# Nanobody design against Desulfovibrio RsmH

The target was the 16S rRNA (cytosine(1402)-N(4))-methyltransferase RsmH from Desulfovibrio.

Target sequence, possibly a single domain: RFEEAIGDVGWGKVDAVLLDIGVSSLQLDEAERGFSFYGDGPLDMRMDQHSGAPSAWHWVNRESFDRLKECIATLGEEPQAGRIARAIVDARQKNPIDTTAQLAALVEKAYPPAWRAKARRHPATRTFQALRMAVNDELGELRRFLDAILGRLSLGGRLAVISFHSLEDRMVKQTMRYWAEGCRCPRHVPVCVCHHVPEVEILYKKPVQADDDELAVNPRASSAKLRAVEKIAEAVS

Starting nanobody, numbered sequentially along the chain: QVQLVESGGGLVQAGGSLRLSCAASGSEIRFFRTGWYRQAPGKQRELVAAISILLGTNYADSVKGRFTLSRDNAKNTVYLQMNSLKPEDTAVYYCNVKLRRSYWGQGTQVTVSS

This is the structural model for those sequences.
């Protein structure tokens, strides 16, 4: 990951960082990534298969209904998460779900016909995206990046983040607002004793979104949001 | 600003139950590790339970099987259900949200009488 690369070379401070979260999502839309559930294969989805981390198989066959539903609903933005999670849990009681084709068929069967009729993409796409994000801890990696990156920026340095997933955008937004806070004393304290100053200036009040020319070339840009900050002070603690 | 308000503490007999609540404002706690710590008199503050973004939970060995941590995203609230309470559970319980640094609530006293 980006944070690991910076640590490896021993960099002190950098003047500009651009994180494009959508690069991972675009890779899922390529033929090889889309092939993972149309071409039958093992339920893994780990970017580092040598890690000890739970695979997609573990998520599908061993995780609780509640965790599976939350994963599909939030990471996949899947309105049918409850039906899908129930179908998975019920099916795995008979036999493990071992392959991508088995899972895709199960998810498609669980989808209500009315929703299938108006879907612009395969019914299993959101579930597979959710599992990939969960298996690779993509929100956790974003959290760790955000927690570390401000200390790696020089004064006057800038961070820009492009996100394509609403949950990622909200995490970035709230983190940047947290960095931009001044006084952090409890509201009942009449005079500031924390002496905290804003660490960043938010460069755009609203996220920057794709224009019409970009949308004509890349339809996924319709969900893209850019947020950026400039570092204006070092954190005291 | 993140603000945390704990409630639900009190006096209870051994074997009883209590449910602690931590209502948060200022940020959506679902994006951060959240949980509960406790501090008995003369002891260091220790982790009791933490919950991750995808509802993964981690419990101290001393409370496993007796305490259950949950999160209600709609209410922006974390709950600690404490069952089969023991006098050793007597402590001030603190809600915690981990951003770059920890945010703490004011604490709520739990006292378990024998």

All structures and changes in binding described here were predicted by computation, not measured.

## 1. Arg101→Lys

Replacing Arg101 in the binder's CDR3 with lysine left predicted binding essentially unchanged. Both side chains only grazed target Tyr178, so one long, positive residue probably served about as well as the other. Elsewhere, binder Gln1 stopped resting against target Arg184. The starting design remained the baseline.

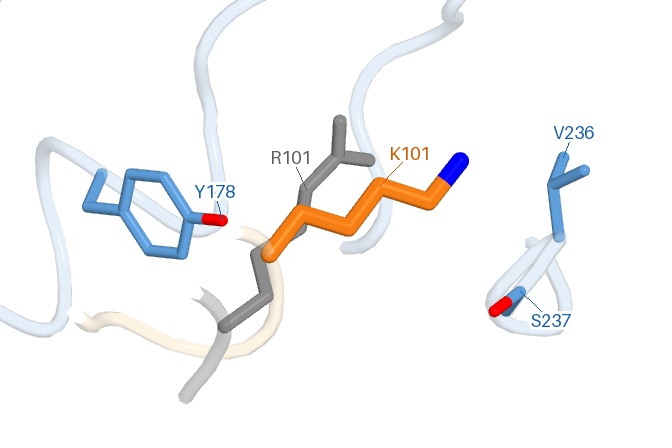
Arg101→Lys is shown near target Tyr178, Val236 and Ser237, with the old side chain in gray, the new one in orange and target residues in blue. In every panel, a dashed line is a polar contact in that particular model; the text goes by what most predictions agree on, which may be fewer bonds.

## 2. Glu28→Asn and Phe31→Pro

The CDR1 mutant carrying Glu28→Asn and Phe31→Pro ranked lower. It could not be placed reliably on the target, so only the old contacts offered clues. Binder Glu28 had formed a salt bridge with target Arg170 and a hydrogen bond with Gln174, while binder Phe31 lay against Leu167, Arg170, Met171 and Gln174 on the same helix. Asparagine lacks the charge, and proline lacks the broad aromatic face and constrains the backbone. Either mutation could have been responsible, and neither was kept.

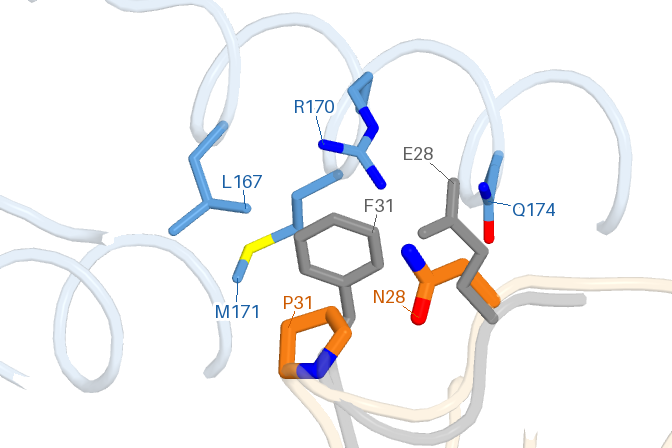
Glu28→Asn and Phe31→Pro are overlaid on the earlier pose beside target Leu167, Arg170, Met171 and Gln174.

## 3. Arg101→Tyr

With Arg101→Tyr, predicted binding was improved. Where arginine had only brushed target Tyr178, the new residue made a backbone-mediated hydrogen bond with it and lay against target Arg184 and His196. A flat aromatic ring suits arginine and histidine neighbors, and probably used this loop surface better than a flexible cation could. This mutant became the baseline.

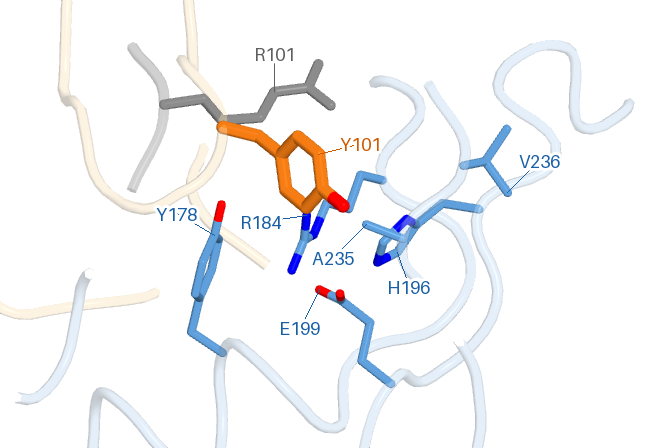
Arg101→Tyr is shown among target Tyr178, Arg184, His196 and Glu199.

## 4. Gly56→Thr and Tyr101→Val

The predicted effect of combining Gly56→Thr in CDR2 with Tyr101→Val was negative, and no dependable pose emerged. Binder Gly56 had been at the fringe of the interface, just reaching target Arg67. Valine was probably too short to replace the tyrosine's contacts with target Arg184 and His196, though a branched threonine might also have strained CDR2. The two effects could not be separated, and the baseline stood.

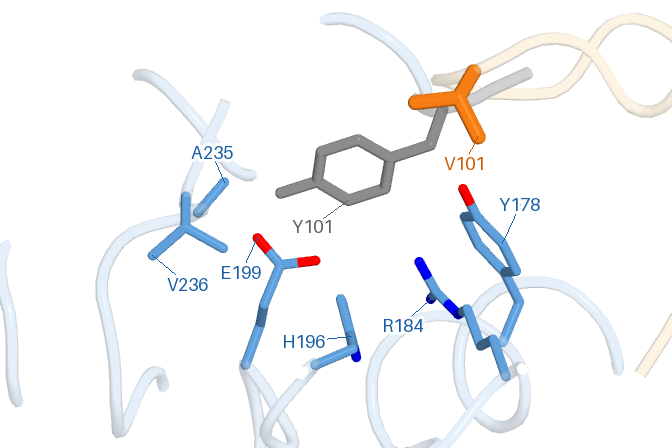
Tyr101→Val is shown with target Tyr178, Arg184, His196 and Glu199.

## 5. Phe31→Asn

The Phe31→Asn mutant was predicted to bind much more weakly, and its position on the target was uncertain. The binder's phenyl ring had covered target Leu167 and Met171 along with Arg170 and Gln174. A small, polar amide would be a poor cover for that partly hydrophobic patch. As a lone mutation, this pointed to Phe31 as an anchor, and the phenylalanine was retained.

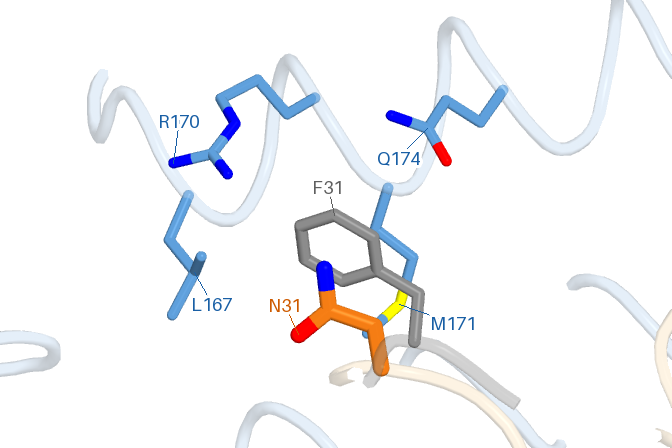
Phe31→Asn is superimposed on the earlier pose, next to target Leu167, Arg170, Met171 and Gln174.

## 6. Leu54→Ser and Ser102→Asp

Predicted affinity was higher with Leu54→Ser in CDR2 and Ser102→Asp in CDR3. Binder Leu54 had touched target Trp59 and Leu75, with a backbone-mediated hydrogen bond to Arg67. Serine instead hydrogen-bonded to target Asp137, a natural partner for a small hydroxyl, and neighboring binder Ile53 gained contact with target Met171. Position 102 had no lasting contact before or after. The visible changes were thus in CDR2, but an indirect contribution from Asp102 could not be excluded. Both mutations entered the baseline.

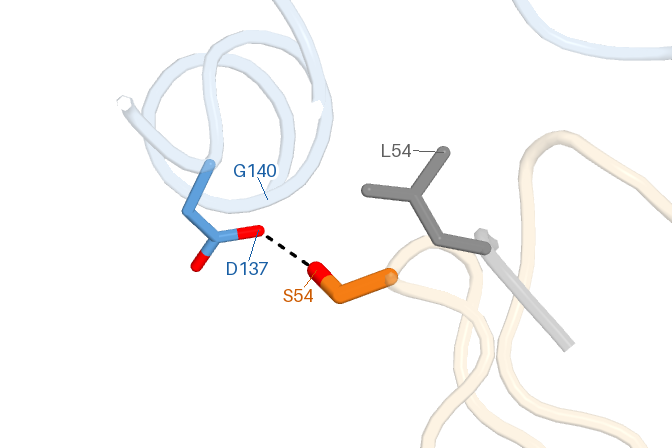
Leu54→Ser is shown near target Asp137 and Gly140, with the old binder laid onto the new pose.

## 7. Glu28→Gln

Glu28→Gln sharply reduced predicted binding and left the mutant without a credible pose. Binder Glu28 had paired with target Arg170 while hydrogen-bonding to Gln174. Glutamine has nearly the same size and can still form hydrogen bonds, but it cannot form a salt bridge. The negative charge therefore seemed to be what mattered, and Glu28 stayed.

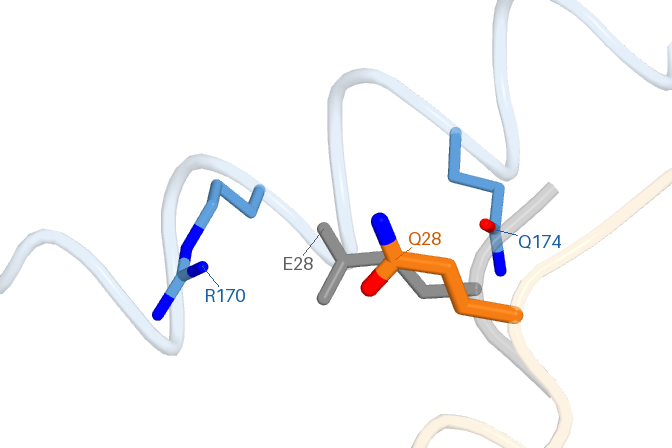
Glu28→Gln is shown beside target Arg170 and Gln174.

## 8. Ser52→Ala

The CDR2 mutant Ser52→Ala ranked lower than the baseline. Neither residue made a persistent contact with the target, so direct interactions did not explain the result. Elsewhere, binder Ile53 lost contact with target Met171, and binder Arg100 no longer nestled against target Glu199. The serine hydroxyl may have helped shape the loop. The mutation was dropped.

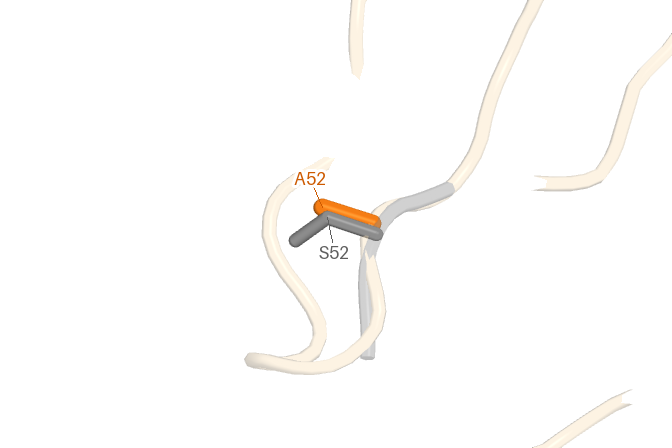
Ser52→Ala is shown with no target residue close enough to be drawn.

## 9. Leu55→Tyr and Arg100→His

Together, Leu55→Tyr in CDR2 and Arg100→His in CDR3 had a strongly negative predicted effect. Binder Tyr55 kept the backbone-mediated hydrogen bond with target Arg67 but lost leucine's contacts with Glu70 and Cys71. Binder His100 still touched target Tyr178, but gave up arginine's hydrogen bond there, its contact with Leu150 and its salt bridge with Glu199. Binder Arg30 also came away from target Thr74.

Histidine is shorter than arginine and mostly uncharged, which would explain the missing salt bridge, but a poor fit of the bulky tyrosine could also have contributed. Neither mutation was carried forward.

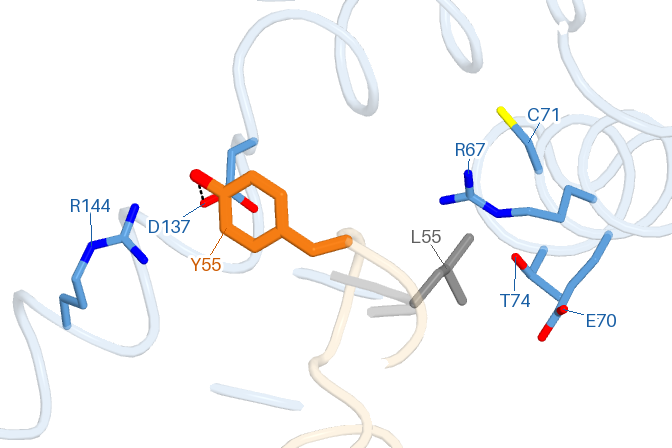
Leu55→Tyr is shown with target residues including Arg67, Glu70, Cys71 and Thr74.

## 10. Glu28→Leu and Tyr101→Arg

Pairing Glu28→Leu with the reversion Tyr101→Arg gave far lower predicted affinity and no trustworthy pose. Leucine could supply neither the charge for target Arg170 nor side-chain hydrogen bonds for Gln174. The reversion removed the ring that had rested on target Arg184 and His196. Earlier single mutants suggested that both changes were costly, though their shares here were unknown. The baseline was kept.

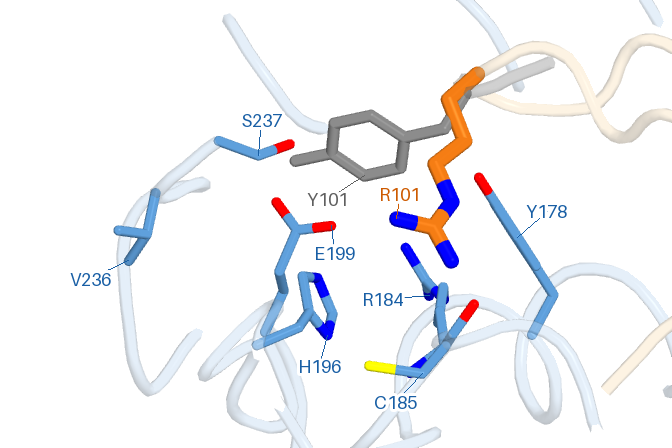
Tyr101→Arg is laid onto the earlier pose among target Tyr178, Arg184, His196 and Glu199.

## 11. Arg30→Ile

The CDR1 mutant Arg30→Ile was predicted to bind more tightly. Binder Arg30 had touched target Thr74 and hydrogen-bonded to its backbone, but had also sat close to the like-charged target Arg170. Isoleucine kept the Thr74 contact without the charge, and relief of repulsion plausibly outweighed the lost hydrogen bond.

The wider interface shifted too. Binder Glu28 settled against target Arg170, binder Leu55 reached target Trp59, and binder framework residue Arg71 formed a salt bridge with target Glu70. Binder Phe32, Ile53 and Arg100 lost close contact with target Arg143, Met171 and Tyr178, respectively. Ile30 joined the baseline.

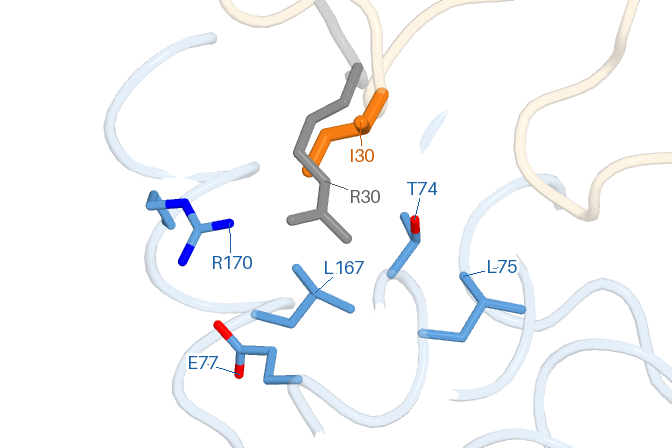
Arg30→Ile is shown near target Thr74, Leu75, Glu77, Leu167 and Arg170.

## 12. Ile53→Val and Gly56→Asn

Predicted binding was improved by the CDR2 pair Ile53→Val and Gly56→Asn. Binder Val53 touched target Leu139, Gly140 and Arg143, just as isoleucine had. Binder Asn56 hydrogen-bonded to target Arg67, where glycine had made no lasting contact. Binder Phe32 and Arg100 regained target Arg143 and Tyr178, while binder Glu28, Ser54 and Leu55 eased away from target Arg170, Asp137 and Trp59, respectively.

An amide oxygen is a good acceptor for arginine, so the new bond was a plausible source of the gain, but neither mutation was tested alone. Both were carried into the baseline.

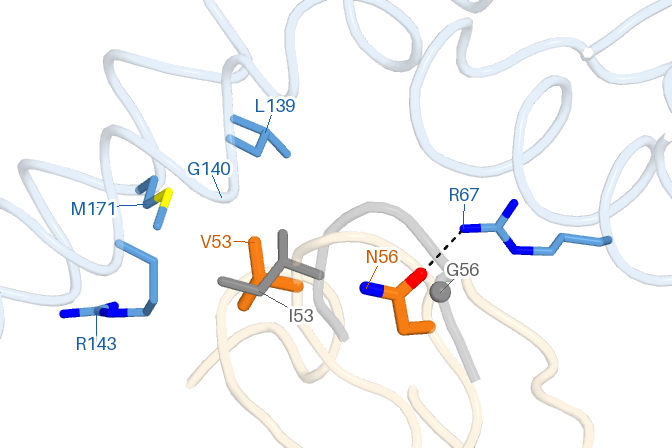
Ile53→Val and Gly56→Asn are shown with target Arg67, Leu139, Gly140 and Arg143.

## 13. Glu28→Asp and Leu55→Gly

With Glu28→Asp and Leu55→Gly, predicted binding was about the same. Binder Asp28 preserved the salt bridge with target Arg170 and the hydrogen bonds with Gln174, consistent with charge mattering more than length.

Binder Gly55 lost leucine's contacts with target Arg67, Glu70, Cys71 and Leu75, and the binder's Asn56 hydrogen bond and Arg71 salt bridge also disappeared. In exchange, binder Ile30 reached target Leu139, and binder Asn73 moved its hydrogen bond from target Thr74 to Glu70. Leu55 may have been dispensable, or gains and losses may have canceled. The baseline did not change.

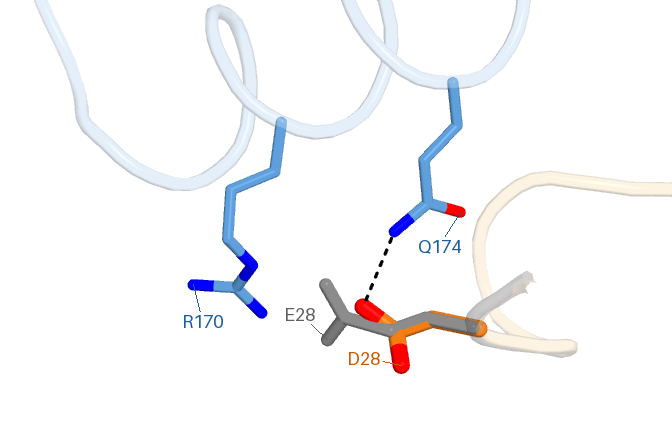
Glu28→Asp is shown alongside target Arg170 and Gln174.

## 14. Phe31→Ala and Tyr103→Phe

The mutant combining Phe31→Ala with Tyr103→Phe in CDR3 ranked far lower. Binder Ala31 retained a backbone-mediated hydrogen bond with target Arg143 and touched Met171 and Gln174, but no longer reached Leu139, Leu167 or Arg170. Binder Phe103 stayed against target Tyr178 but, lacking the hydroxyl, lost the hydrogen bonds to Glu181 and Arg184.

Binder Ile30, Phe32 and Val53 picked up contacts around the vacated patch, while binder Glu28, Asn56 and Asn73 lost hydrogen bonds. Both mutations removed interactions, so the loss could not be assigned to either alone. Both were discarded.

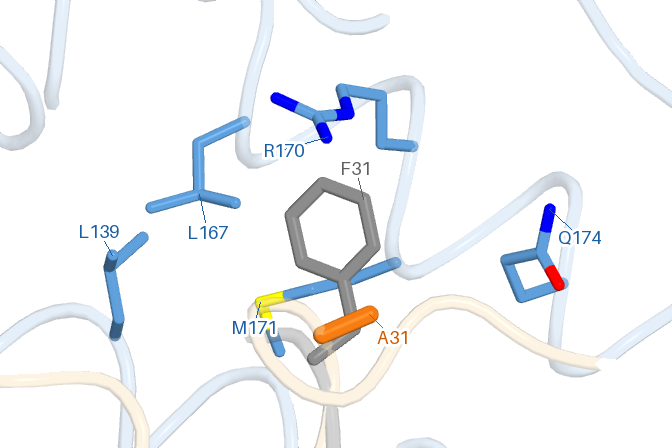
Phe31→Ala is shown against target Leu139, Leu167, Arg170, Met171 and Gln174.

## 15. Phe31→Arg

Predicted affinity was much lower for Phe31→Arg, and the complex could not be modelled with confidence. The mutation would have put a positive charge where the binder's ring had met target Leu139, Leu167 and Met171, right beside target Arg170. Lost hydrophobic contact and charge repulsion were both likely causes. The baseline kept Phe31.

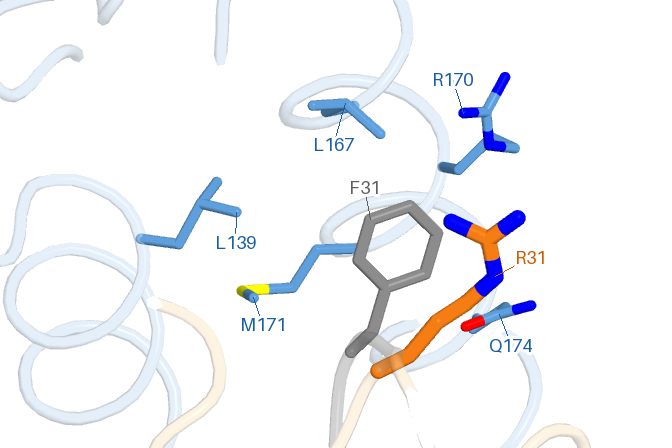
Phe31→Arg is shown amid target Leu139, Leu167, Arg170, Met171 and Gln174.

## 16. Phe31→Tyr

Phe31→Tyr greatly reduced predicted binding. Binder Tyr31 still lay against target Arg170, Met171 and Gln174, kept the backbone-mediated bond with Arg143 and added a hydrogen bond to Arg170. However, it lost target Leu139 and Leu167, and binder Glu28 lost both its salt bridge with Arg170 and its hydrogen bonds with Gln174.

The added hydroxyl apparently shifted the ring off the leucines and disturbed the neighboring charge pair. New contacts from binder Val53 and Ser54 did not make up for this, and the mutation was not kept.

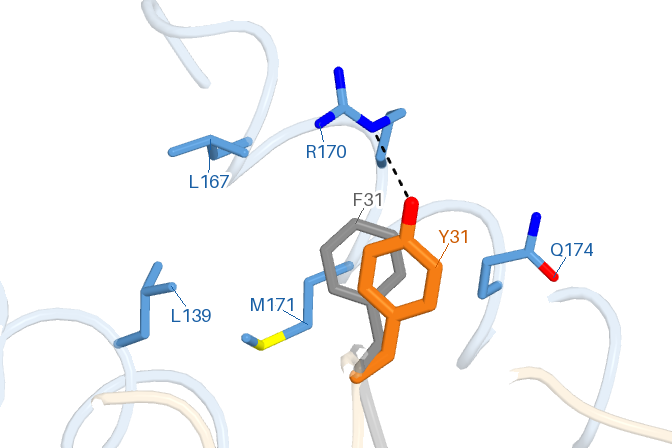
Phe31→Tyr is shown with target Leu139, Leu167, Arg170, Met171 and Gln174.

## The final design

The best design was mutant 12, which carried Arg30→Ile, Ile53→Val, Leu54→Ser, Gly56→Asn, Arg101→Tyr and Ser102→Asp. It ranked far higher than the starting nanobody, and its interface was predicted with confidence.

Final sequence: QVQLVESGGGLVQAGGSLRLSCAASGSEIIFFRTGWYRQAPGKQRELVAAISVSLNTNYADSVKGRFTLSRDNAKNTVYLQMNSLKPEDTAVYYCNVKLRYDYWGQGTQVTVSS

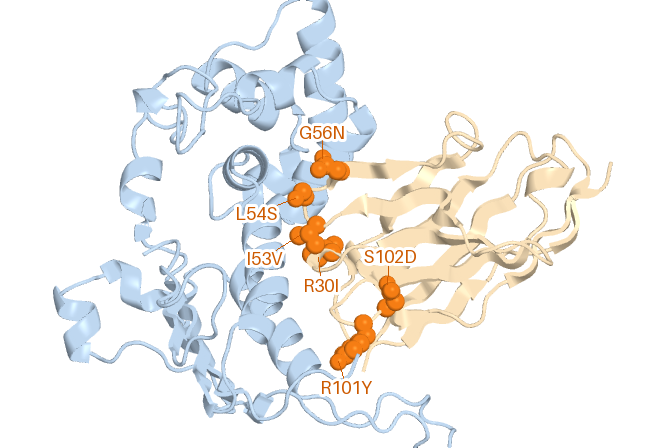
The final complex is shown with the target in pale blue, the binder in pale orange and the side chains that differ from the start as orange spheres.

## What the predictions favored

The clearest preferences were in CDR1. The predictions favored phenylalanine at binder position 31, covering target Leu139, Leu167 and Met171, and an acid at position 28, facing target Arg170 and Gln174. Glutamate served there, and aspartate appeared tolerated in a double mutant. At position 30, uncharged isoleucine was preferred to arginine.

In CDR3, the predictions favored tyrosine at binder position 101, although its contacts varied: in the final model it hydrogen-bonded with target Tyr178 and the backbone of Val236. Binder Arg100 paired with target Glu199, and binder Tyr103 bonded to target Glu181 and Arg184. Both looked worth keeping, though each was changed only in a double mutant.

In CDR2, the favored combination was Ser52, a branched hydrophobic residue at 53 against target Leu139, and small polar residues at 54 and 56 for target Asp137 and Arg67. Support for positions 53, 54 and 56, as for Asp102 in CDR3, came only from paired mutations.

The predictions argued against neutralizing binder position 28, placing positive charge near target Arg170, removing the hydroxyl of binder Ser52, or replacing binder Phe31, even with tyrosine.